Fitting a minibinder to an HxlR-type protein

Burying an oily side chain usually pays, while burying a charge without a partner usually costs. Our target, an HTH hxlR-type domain-containing protein, presents both kinds side by side, so a binder has to cover one without stranding the other. All structures and outcomes here come from computation, not from measurement.

Target sequence: MRTPLPVDMFDEVCPSDLTPIRFGDKWAGMVVRCLEGGPRRFSELRVPLRGVTAKVLTASLRGLERDGFVRRTAHPDRTVEYELTPLGRSLLGPLDAACAWAAEHWEELLDAREAGVSGRRSPAAASPGPGRGPA

The starting design, a helical minibinder of 91 residues: SDELDRELRRLQARLARLERQFEALAERTDNPRIRELAEKNAAQSEQYRRLLERFLRRDFSDETKRYVIKLFRKFVAWSEYRLRYYEAEQQ

In silico complex, binder last:
């Protein structure tokens, strides 16, 4: 029996906002991670992938299947499951490497984000003005 | 804020627990695939626990703290799921 995917699991297991690296479309990496633990039905994949529509998830799965990363299996009882091929499973390494890179540069990435926040919140103050103008 | 710092410390404590639990799984399992996965996740839990410690030593804005909380809540939930999954797989 497979452990259900957590509802609050999200596509960006590592700090995604800290890295511009993407592997395929927005959902592809998330799908690969959801399949790490074995075959899943379409409805099981939708649980942690909140905000994905059925149309978008179908397109992502078709792309992954077309590219050889995912295998779709129709079982005799008419259930359909998706699972990683060996090639698809090999993508877990690069996904983990992106997380490792973000962890390595953690403070630099957060410093840059913080400087951006401070810049937006620190508009140039008016120079010390002379006294008020004439009335 | 103190509230955000307390949440970060709670996430850090959960990572410390995950680290110990993955280490224990790696020690007790006879399945070499599960051992490798448990060792990897223990190392990731330790690494992320240390990232939070370094983060908390700095004086980041509440906006940045909320961002880090959002990210680490997802990582911790995923890691807790992986632990349950690997424990079930090794029997």
């Amino acid at each position: 029996m497979r452990t259900p995917l957590p509802v609050d699991m999200f596509d960006e297991v590592c700090p995604s906002d800290l890295t511009p690296i993407r592997f395929g479309d927005k959902w592809a990496g998330m799908v690969v991670r959801c399949l790490e633990g074995g075959p899943r039905r379409f409805s099981e994949l939708r649980v942690p992938l909140r905000g994905v529509t059925a149309k978008v998830l179908t397109a992502s799965l078709r792309g992954l299947e077309r590219d050889g990363f995912v295998r779709r299996t129709a079982h005799p009882d008419r259930t359909v499951e998706y699972e990683l091929t060996p090639l698809g499973r090999s993508l877990l390494g690069p996904l983990d490497a992106a997380c490792a890179w973000a962890a390595e540069h953690w403070e630099e990435l957060l410093d840059a984000r913080e400087a951006g926040v401070s810049g937006r919140r620190s508009p140039a103050a008016a120079s010390p003005g002379p006294g008020r103008g004439p009335a | 804020s103190d509230e955000l710092d307390r949440e970060l410390r709670r996430l850090q404590a959960r990572l410390a627990r995950l680290e110990r639990q993955f280490e224990a799984l790696a020690e007790r399992t006879d399945n070499p695939r599960i051992r490798e996965l448990a060792e990897k996740n223990a190392a990731q839990s330790e690494q992320y626990r240390r990232l939070l410690e370094r983060f908390l030593r700095r004086d980041f804005s509440d906006e940045t703290k909320r961002y880090v909380i959002k990210l680490f809540r997802k990582f911790v939930a995923w890691s807790e799921y992986r632990l349950r999954y690997y424990e079930a797989e090794q029997q």

This design is our first lead, and the model cannot place it confidently on the target. Each mutant is built from the current lead and compared with it. Mutations always refer to the binder.

With R58T in a loop, plus L71T and R84Q in helix 3, predicted affinity decreases. Two positive charges and a hydrophobic side chain are gone, but neither design has a reliable pose to explain the result.

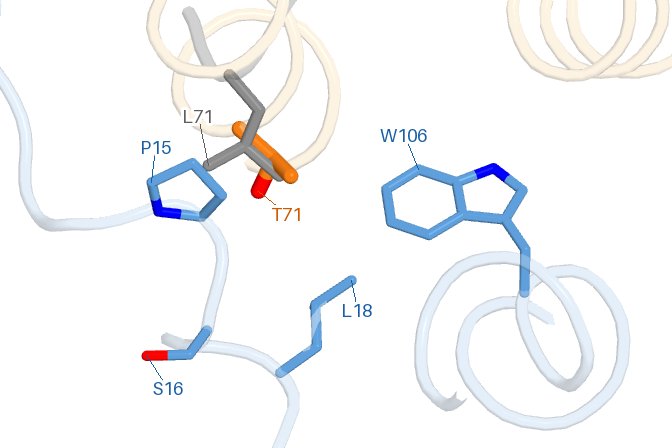
L71T near target Pro15, Leu18 and Trp106, with the old side chain gray, the new one orange and the target blue. In every panel, a dashed line is a polar contact in that particular model; the text goes by what most predictions agree on, which may be fewer bonds.

The mutant carrying R54Y, S61D and Y81L is expected to be a weaker binder. It shifts the charge toward negative and relocates an aromatic ring, and its placement remains uncertain.

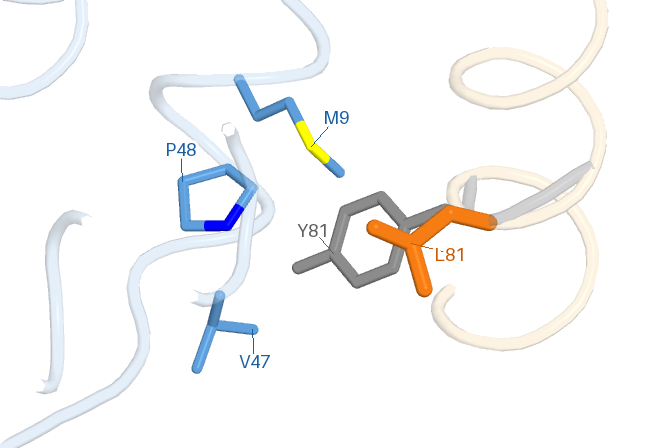
Y81L beside target Met9, Val47 and Pro48, with the old binder laid onto the new pose.

Combining R58Q, F72L and R82H lowers predicted affinity. Two arginines and a phenylalanine give way to smaller residues, with no trustworthy contacts to tell us which matters.

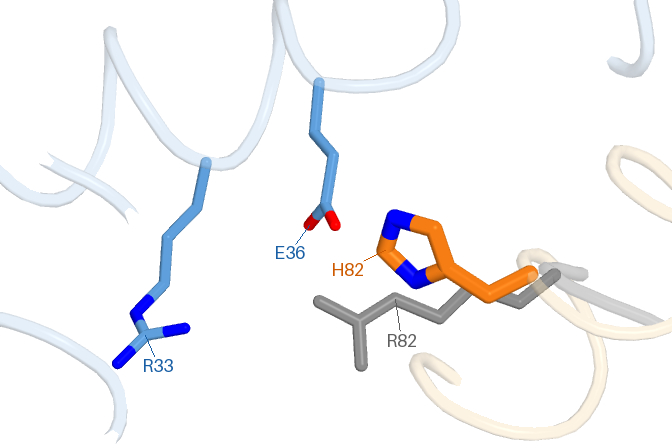
R82H with target Arg33 and Glu36.

Y85T leaves predicted affinity about the same. Trading this helix 3 ring for a small hydroxyl-bearing side chain does not settle the pose.

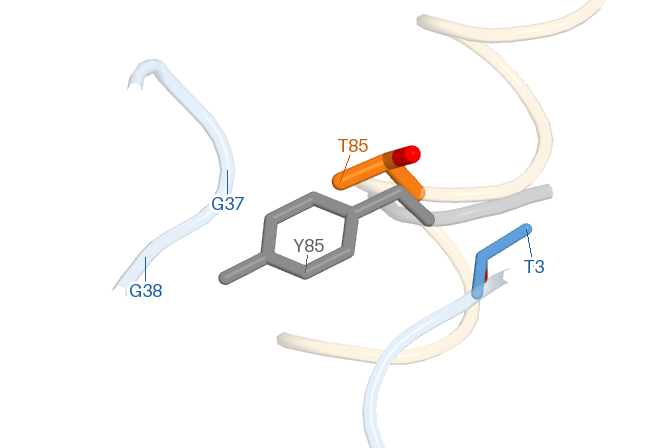
Y85T with target Thr3, Gly37 and Gly38.

For L37A, L51F, W78T and Y81N together, the prediction is weaker binding. Helix 3 gives up two large aromatics, though without a credible complex we cannot blame them.

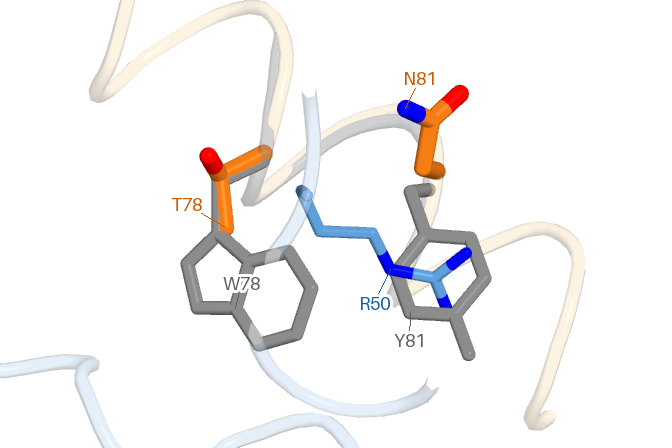
Y81N and W78T with target Arg50, the old binder laid onto the new pose.

T64Y decreases predicted affinity. It adds bulk near the start of helix 3, and the binder still has no dependable placement.

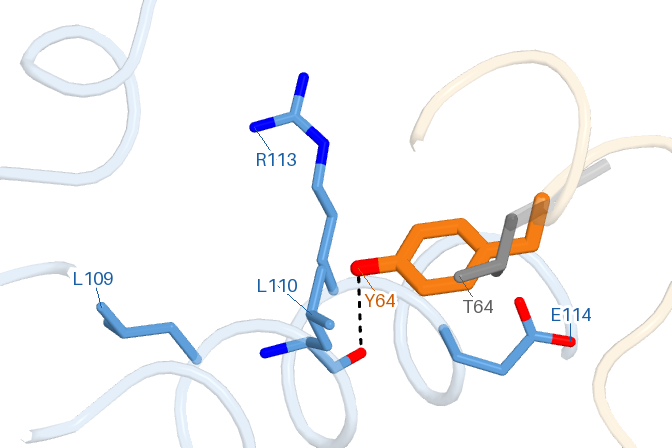
T64Y near target Leu110, Arg113 and Glu114.

Next come K40R, L71F and A77K, and predicted affinity falls. All three side chains grow, but the pose is too doubtful to suggest why.

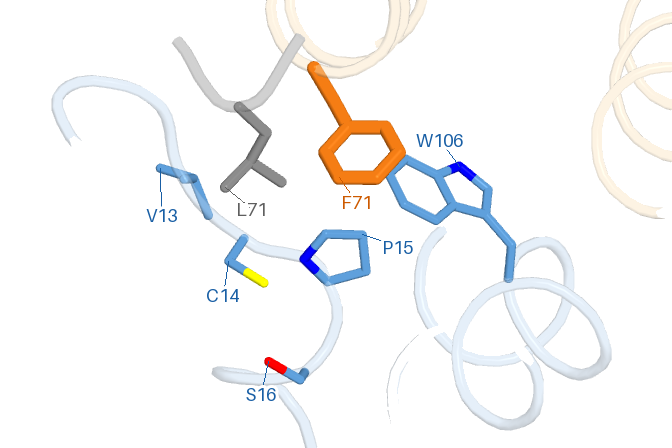
L71F near target Cys14, Pro15 and Trp106.

Q47M makes little difference to predicted affinity. This helix 2 position turns from polar to oily, docking stays uncertain, and the starting design remains the current lead.

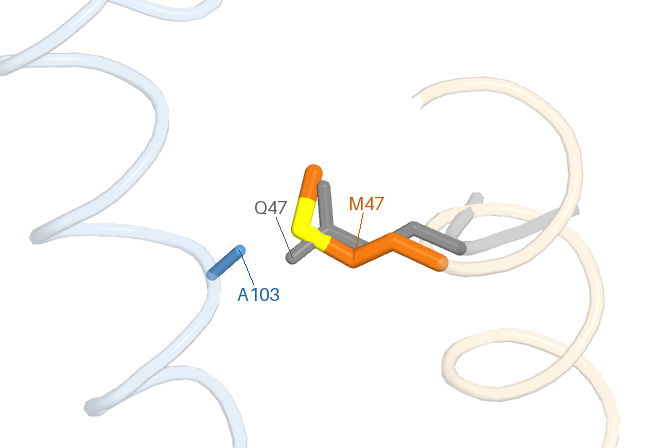
Q47M with target Ala103.

R82Q increases predicted affinity sharply, and this mutant becomes the current lead. The binder now has a confident pose. Yet the neutral Gln82 that replaces arginine in helix 3 makes no lasting contact with the target, so the contacts do not explain the gain.

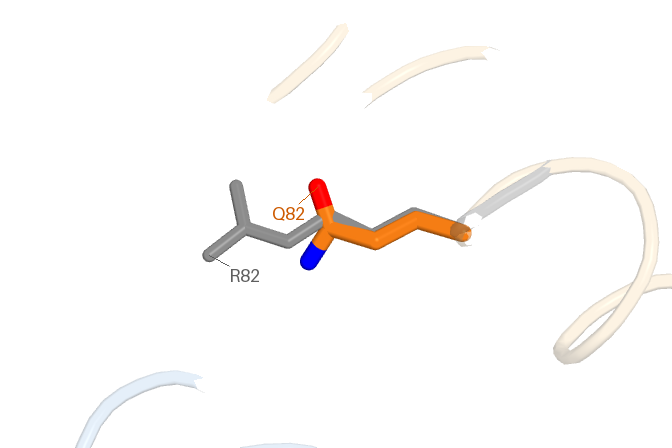
R82Q, with the old binder laid onto the new pose and no target residue close enough to draw.

With E80R, the design is expected to bind more weakly, so the mutation is set aside. It reverses a charge on helix 3, but neither side chain steadily touches the target, leaving the cause unclear.

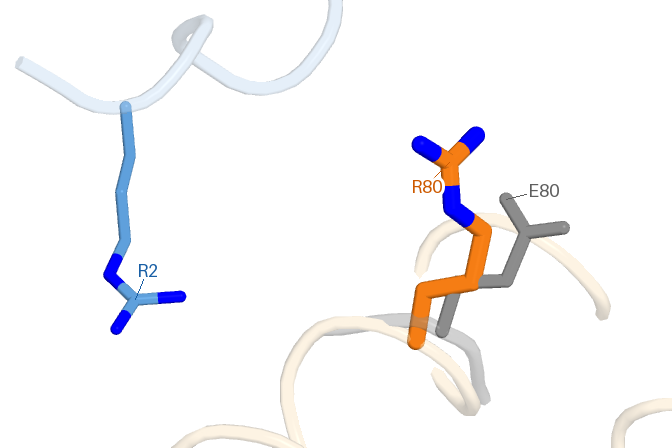
E80R with target Arg2.

The combination of N41Y, E80R, Y81W and Y85N raises predicted affinity, and all four carry forward. In helix 2, Asn41 had no regular partner, whereas Tyr41 lies against target Glu36 and hydrogen-bonds to it. In helix 3, Trp81 keeps the old tyrosine's contacts with target Val47 and Pro48, reaches Cys34 and Arg40, and hydrogen-bonds to the backbone of Glu44. Asn85 still rests on target Arg40 but lacks the tyrosine's hydrogen bond, and Arg80 stays out of contact. The larger rings at 41 and 81 plausibly help by covering more surface, although no mutation is isolated.

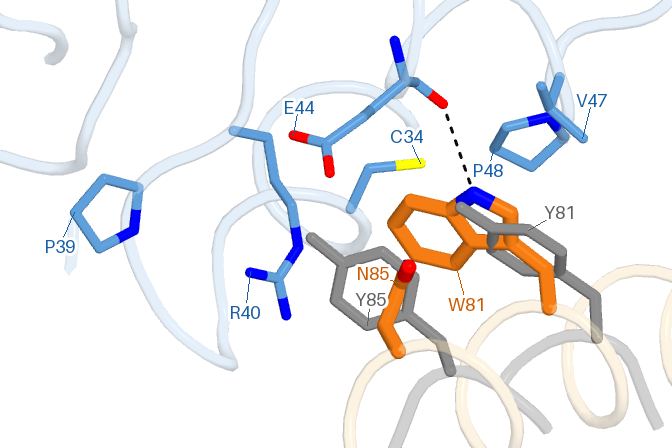
Y81W and Y85N among target Cys34, Arg40, Glu44, Val47 and Pro48.

Predicted affinity drops steeply with K40R, F55A and R73N. The confident pose disappears too. In the current lead, Lys40 forms salt bridges with target Glu36 and Asp96, Phe55 sits against target Trp106 and Leu110, and Arg73 has no steady partner. Arginine preserves lysine's charge while alanine removes a whole ring, so F55A is a reasonable suspect, but only that.

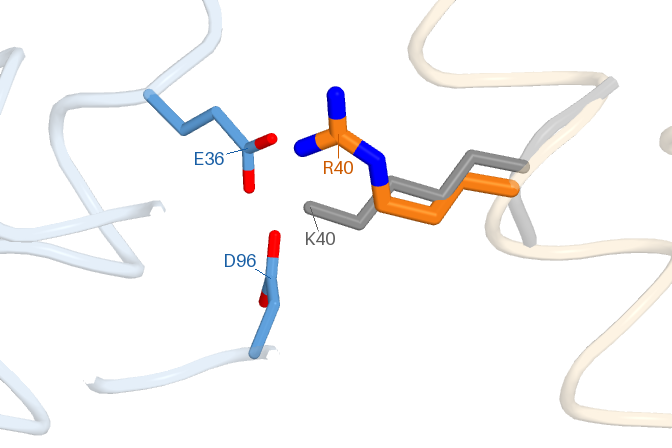
K40R with target Glu36 and Asp96, the mutant laid onto the earlier design's pose.

Y48F is expected to be a much weaker binder. Like the tyrosine, this helix 2 phenylalanine contacts target Cys14 and Pro15. It even adds Cys99, while binder Trp81 gains packing against target Glu44. Since only a hydroxyl is removed, that group appears to matter, though no lost hydrogen bond accounts for it. A longer list of contacts need not mean a better prediction.

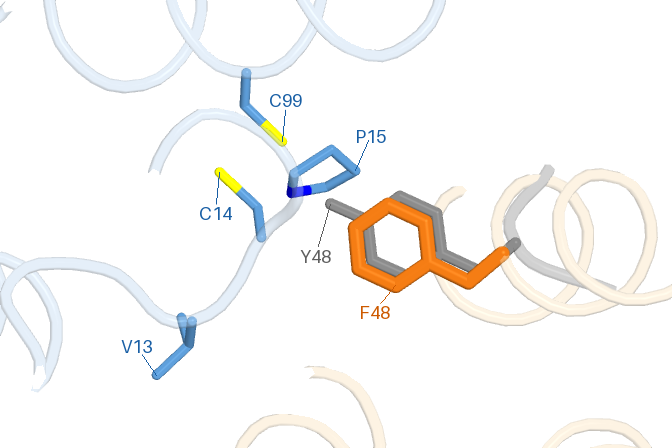
Y48F beside target Val13, Cys14, Pro15 and Cys99.

D5I, R73E and W78F together increase predicted affinity, giving us a new lead. Positions 5 and 73 have no persistent target contact before or after. In helix 3, Phe78 fits against target Val13, Met30, Arg33 and Cys34 as tryptophan did, but lets go of Pro48. Elsewhere, binder Arg33 gains a hydrogen bond to the backbone of target Gly37 and is no longer close to target Arg89. A smaller ring may suit this mostly hydrophobic patch, or eased repulsion may help; this mutant cannot separate the two.

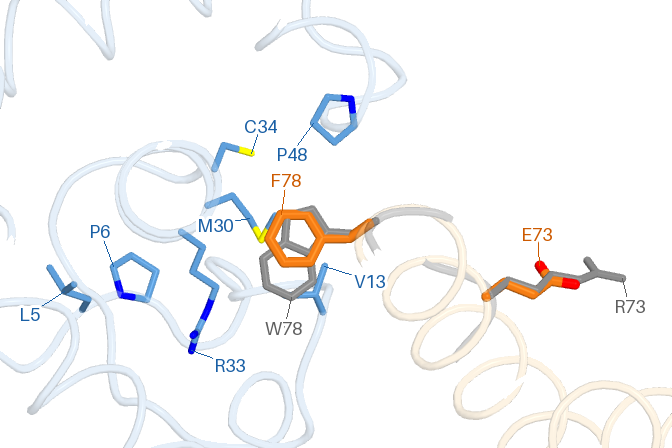
W78F and R73E, with target residues including Val13, Met30, Arg33 and Cys34.

A mutant with L37A, Y48S, Y67F and F75Y shows a large decrease in predicted affinity. Ala37 only grazes target Glu36, where leucine packed, and Ser48 no longer reaches target Cys14 and Pro15. Phe67 stays against target Leu18 and Arg113 but, lacking a hydroxyl, cannot hydrogen-bond to Asp17. Binder Arg33 also loses its bond to target Gly37. These losses presumably outweigh the new packing, which includes Tyr75 on target Val13, and they fit the earlier sensitivity at position 48.

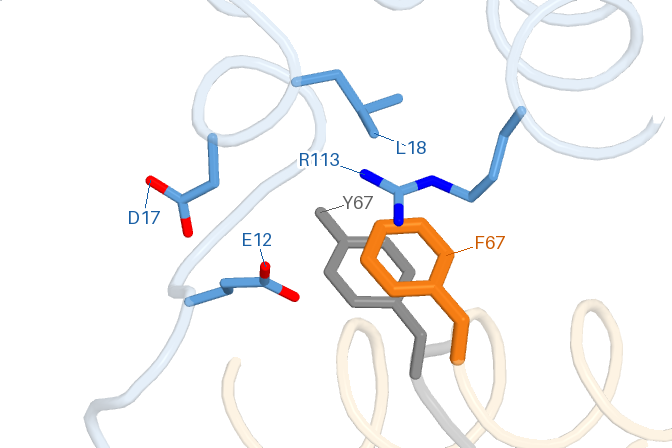
Y67F with target Glu12, Asp17, Leu18 and Arg113.

Introducing F60Y, K74R and F78A makes for a far weaker predicted binder. In the loop, Tyr60 retains the contacts with target Leu110 and Glu114 and adds a hydrogen bond to Asp111. Arg74 loses lysine's faint touch on target Glu12 and Val13. Ala78 abandons the patch around target Met30 and Cys34 and merely brushes Pro48, while binder Tyr41 and Leu71 also lose packing. Removing the ring at 78 is the likeliest cause, since a methyl group cannot fill that space.

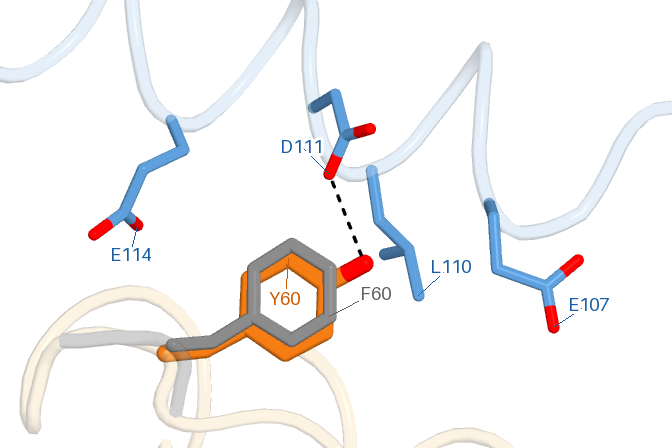
F60Y with target Glu107, Leu110, Asp111 and Glu114.

With Y48E, F55Y and R58P, predicted affinity plunges. No reliable pose survives. Glutamate puts a charge where a ring met target Cys14 and Pro15, tyrosine brings a hydroxyl toward target Trp106 and Leu110, and proline cannot make Arg58's salt bridge with target Asp111. Any of these could contribute.

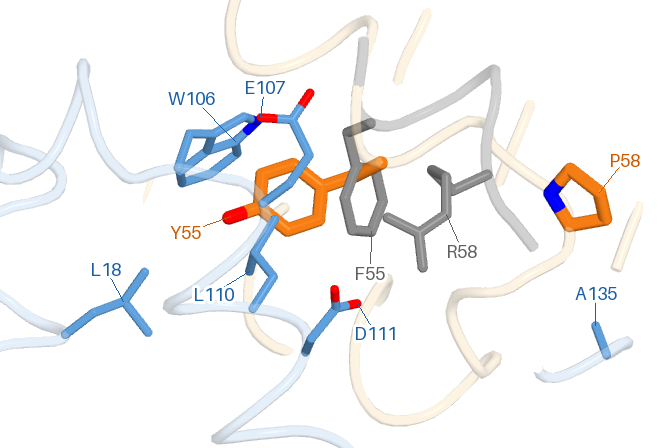
F55Y and R58P near target Trp106, Leu110 and Asp111, the mutant laid onto the earlier design's pose.

Q44K, D59S and F75I yield a stronger predicted binder, which takes over as the current lead. Where Gln44 had no steady contact, Lys44 in helix 2 forms a salt bridge with target Asp96, despite lying near the like-charged target Arg33. Phe75 scarcely met target Val13, but the branched Ile75 nestles against both Val13 and Cys14. Position 59 stays out of contact. Binder Phe78 regains target Pro48, while Leu71 loses target Cys14 and Trp81 loses its backbone hydrogen bond. The charge pair and the closer fit at 75 may both help.

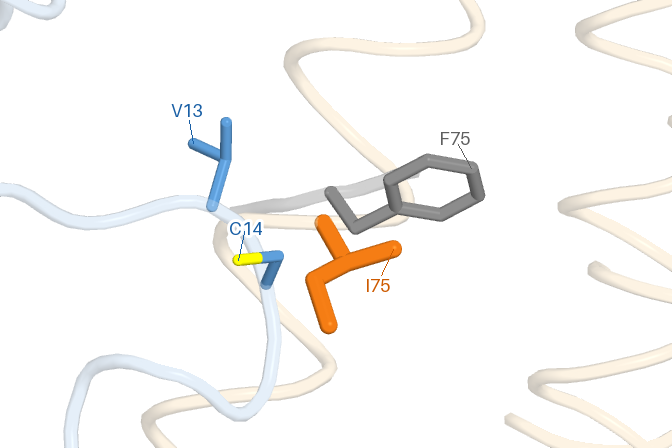
F75I with target Val13 and Cys14.

R54L, R58Y, S61D and N85M reduce predicted affinity greatly. Replacing the arginines removes salt bridges to target Glu107 and Asp111, although Leu54 still packs and Tyr58 makes new hydrogen bonds with those same residues. Asp61 loses serine's hydrogen bonds to target Glu114, and Met85 loses the one that Asn85 makes to target Arg40 in the current lead. The pose shifts, and binder Tyr48 leaves target Cys14. Taking away two positive charges and adding a negative one probably suits this acidic stretch poorly.

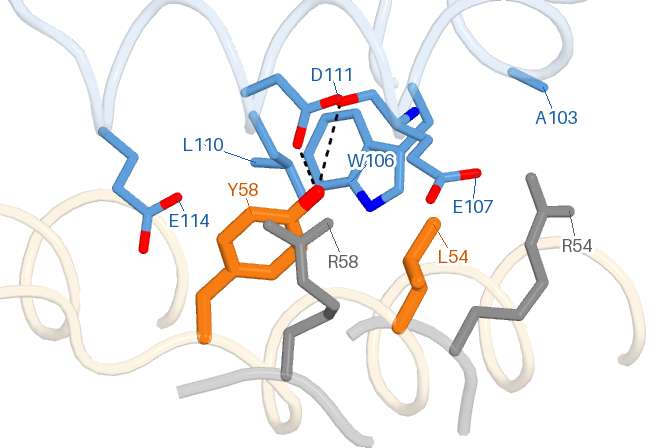
R54L and R58Y near target Trp106, Glu107, Asp111 and Glu114.

The best design overall is therefore the lead that gained Q44K, D59S and F75I, on top of D5I, N41Y, R73E, W78F, E80R, Y81W, R82Q and Y85N. It docks confidently and is expected to bind far more strongly than the start, though whether it really binds is unknown.

Its sequence: SDELIRELRRLQARLARLERQFEALAERTDNPRIRELAEKYAAKSEQYRRLLERFLRRSFSDETKRYVIKLFEKIVAFSRWQLRNYEAEQQ

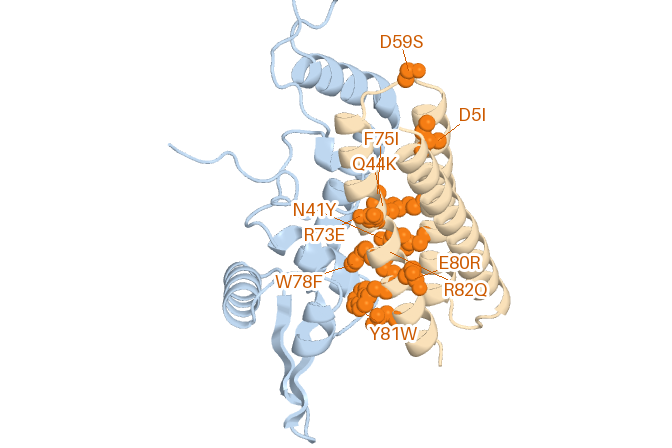
The whole final complex, with the target pale blue, the binder pale orange and side chains that differ from the start as orange spheres.

The predictions favor an interface carried by binder helices 2 and 3 and the loop between them. Its center is hydrophobic: Tyr48 against target Cys14 and Pro15, Ile75 against Val13 and Cys14, Phe78 against Met30 and Cys34, and Trp81 against Val47 and Pro48. Binder Leu51, Phe55, Phe60, Val68 and Phe72 cover the patch formed by target Trp106 and Leu110.

Around that center, the predictions favor positive partners for the target's acids: binder Lys40 and Lys44 at Asp96, Arg54 at Glu107 and Arg58 at Asp111. Hydroxyl-bearing side chains add hydrogen bonds, with Tyr41 meeting target Glu36, Tyr67 meeting Asp17, and Ser61 and Thr64 meeting Glu114.

Single mutations give the firmest advice, which is to keep tyrosine at 48 and to prefer glutamine to arginine at 82. The combined mutants argue more tentatively against shrinking the rings at 55 and 78, dropping the arginines at 54 and 58, or placing an acid at 61.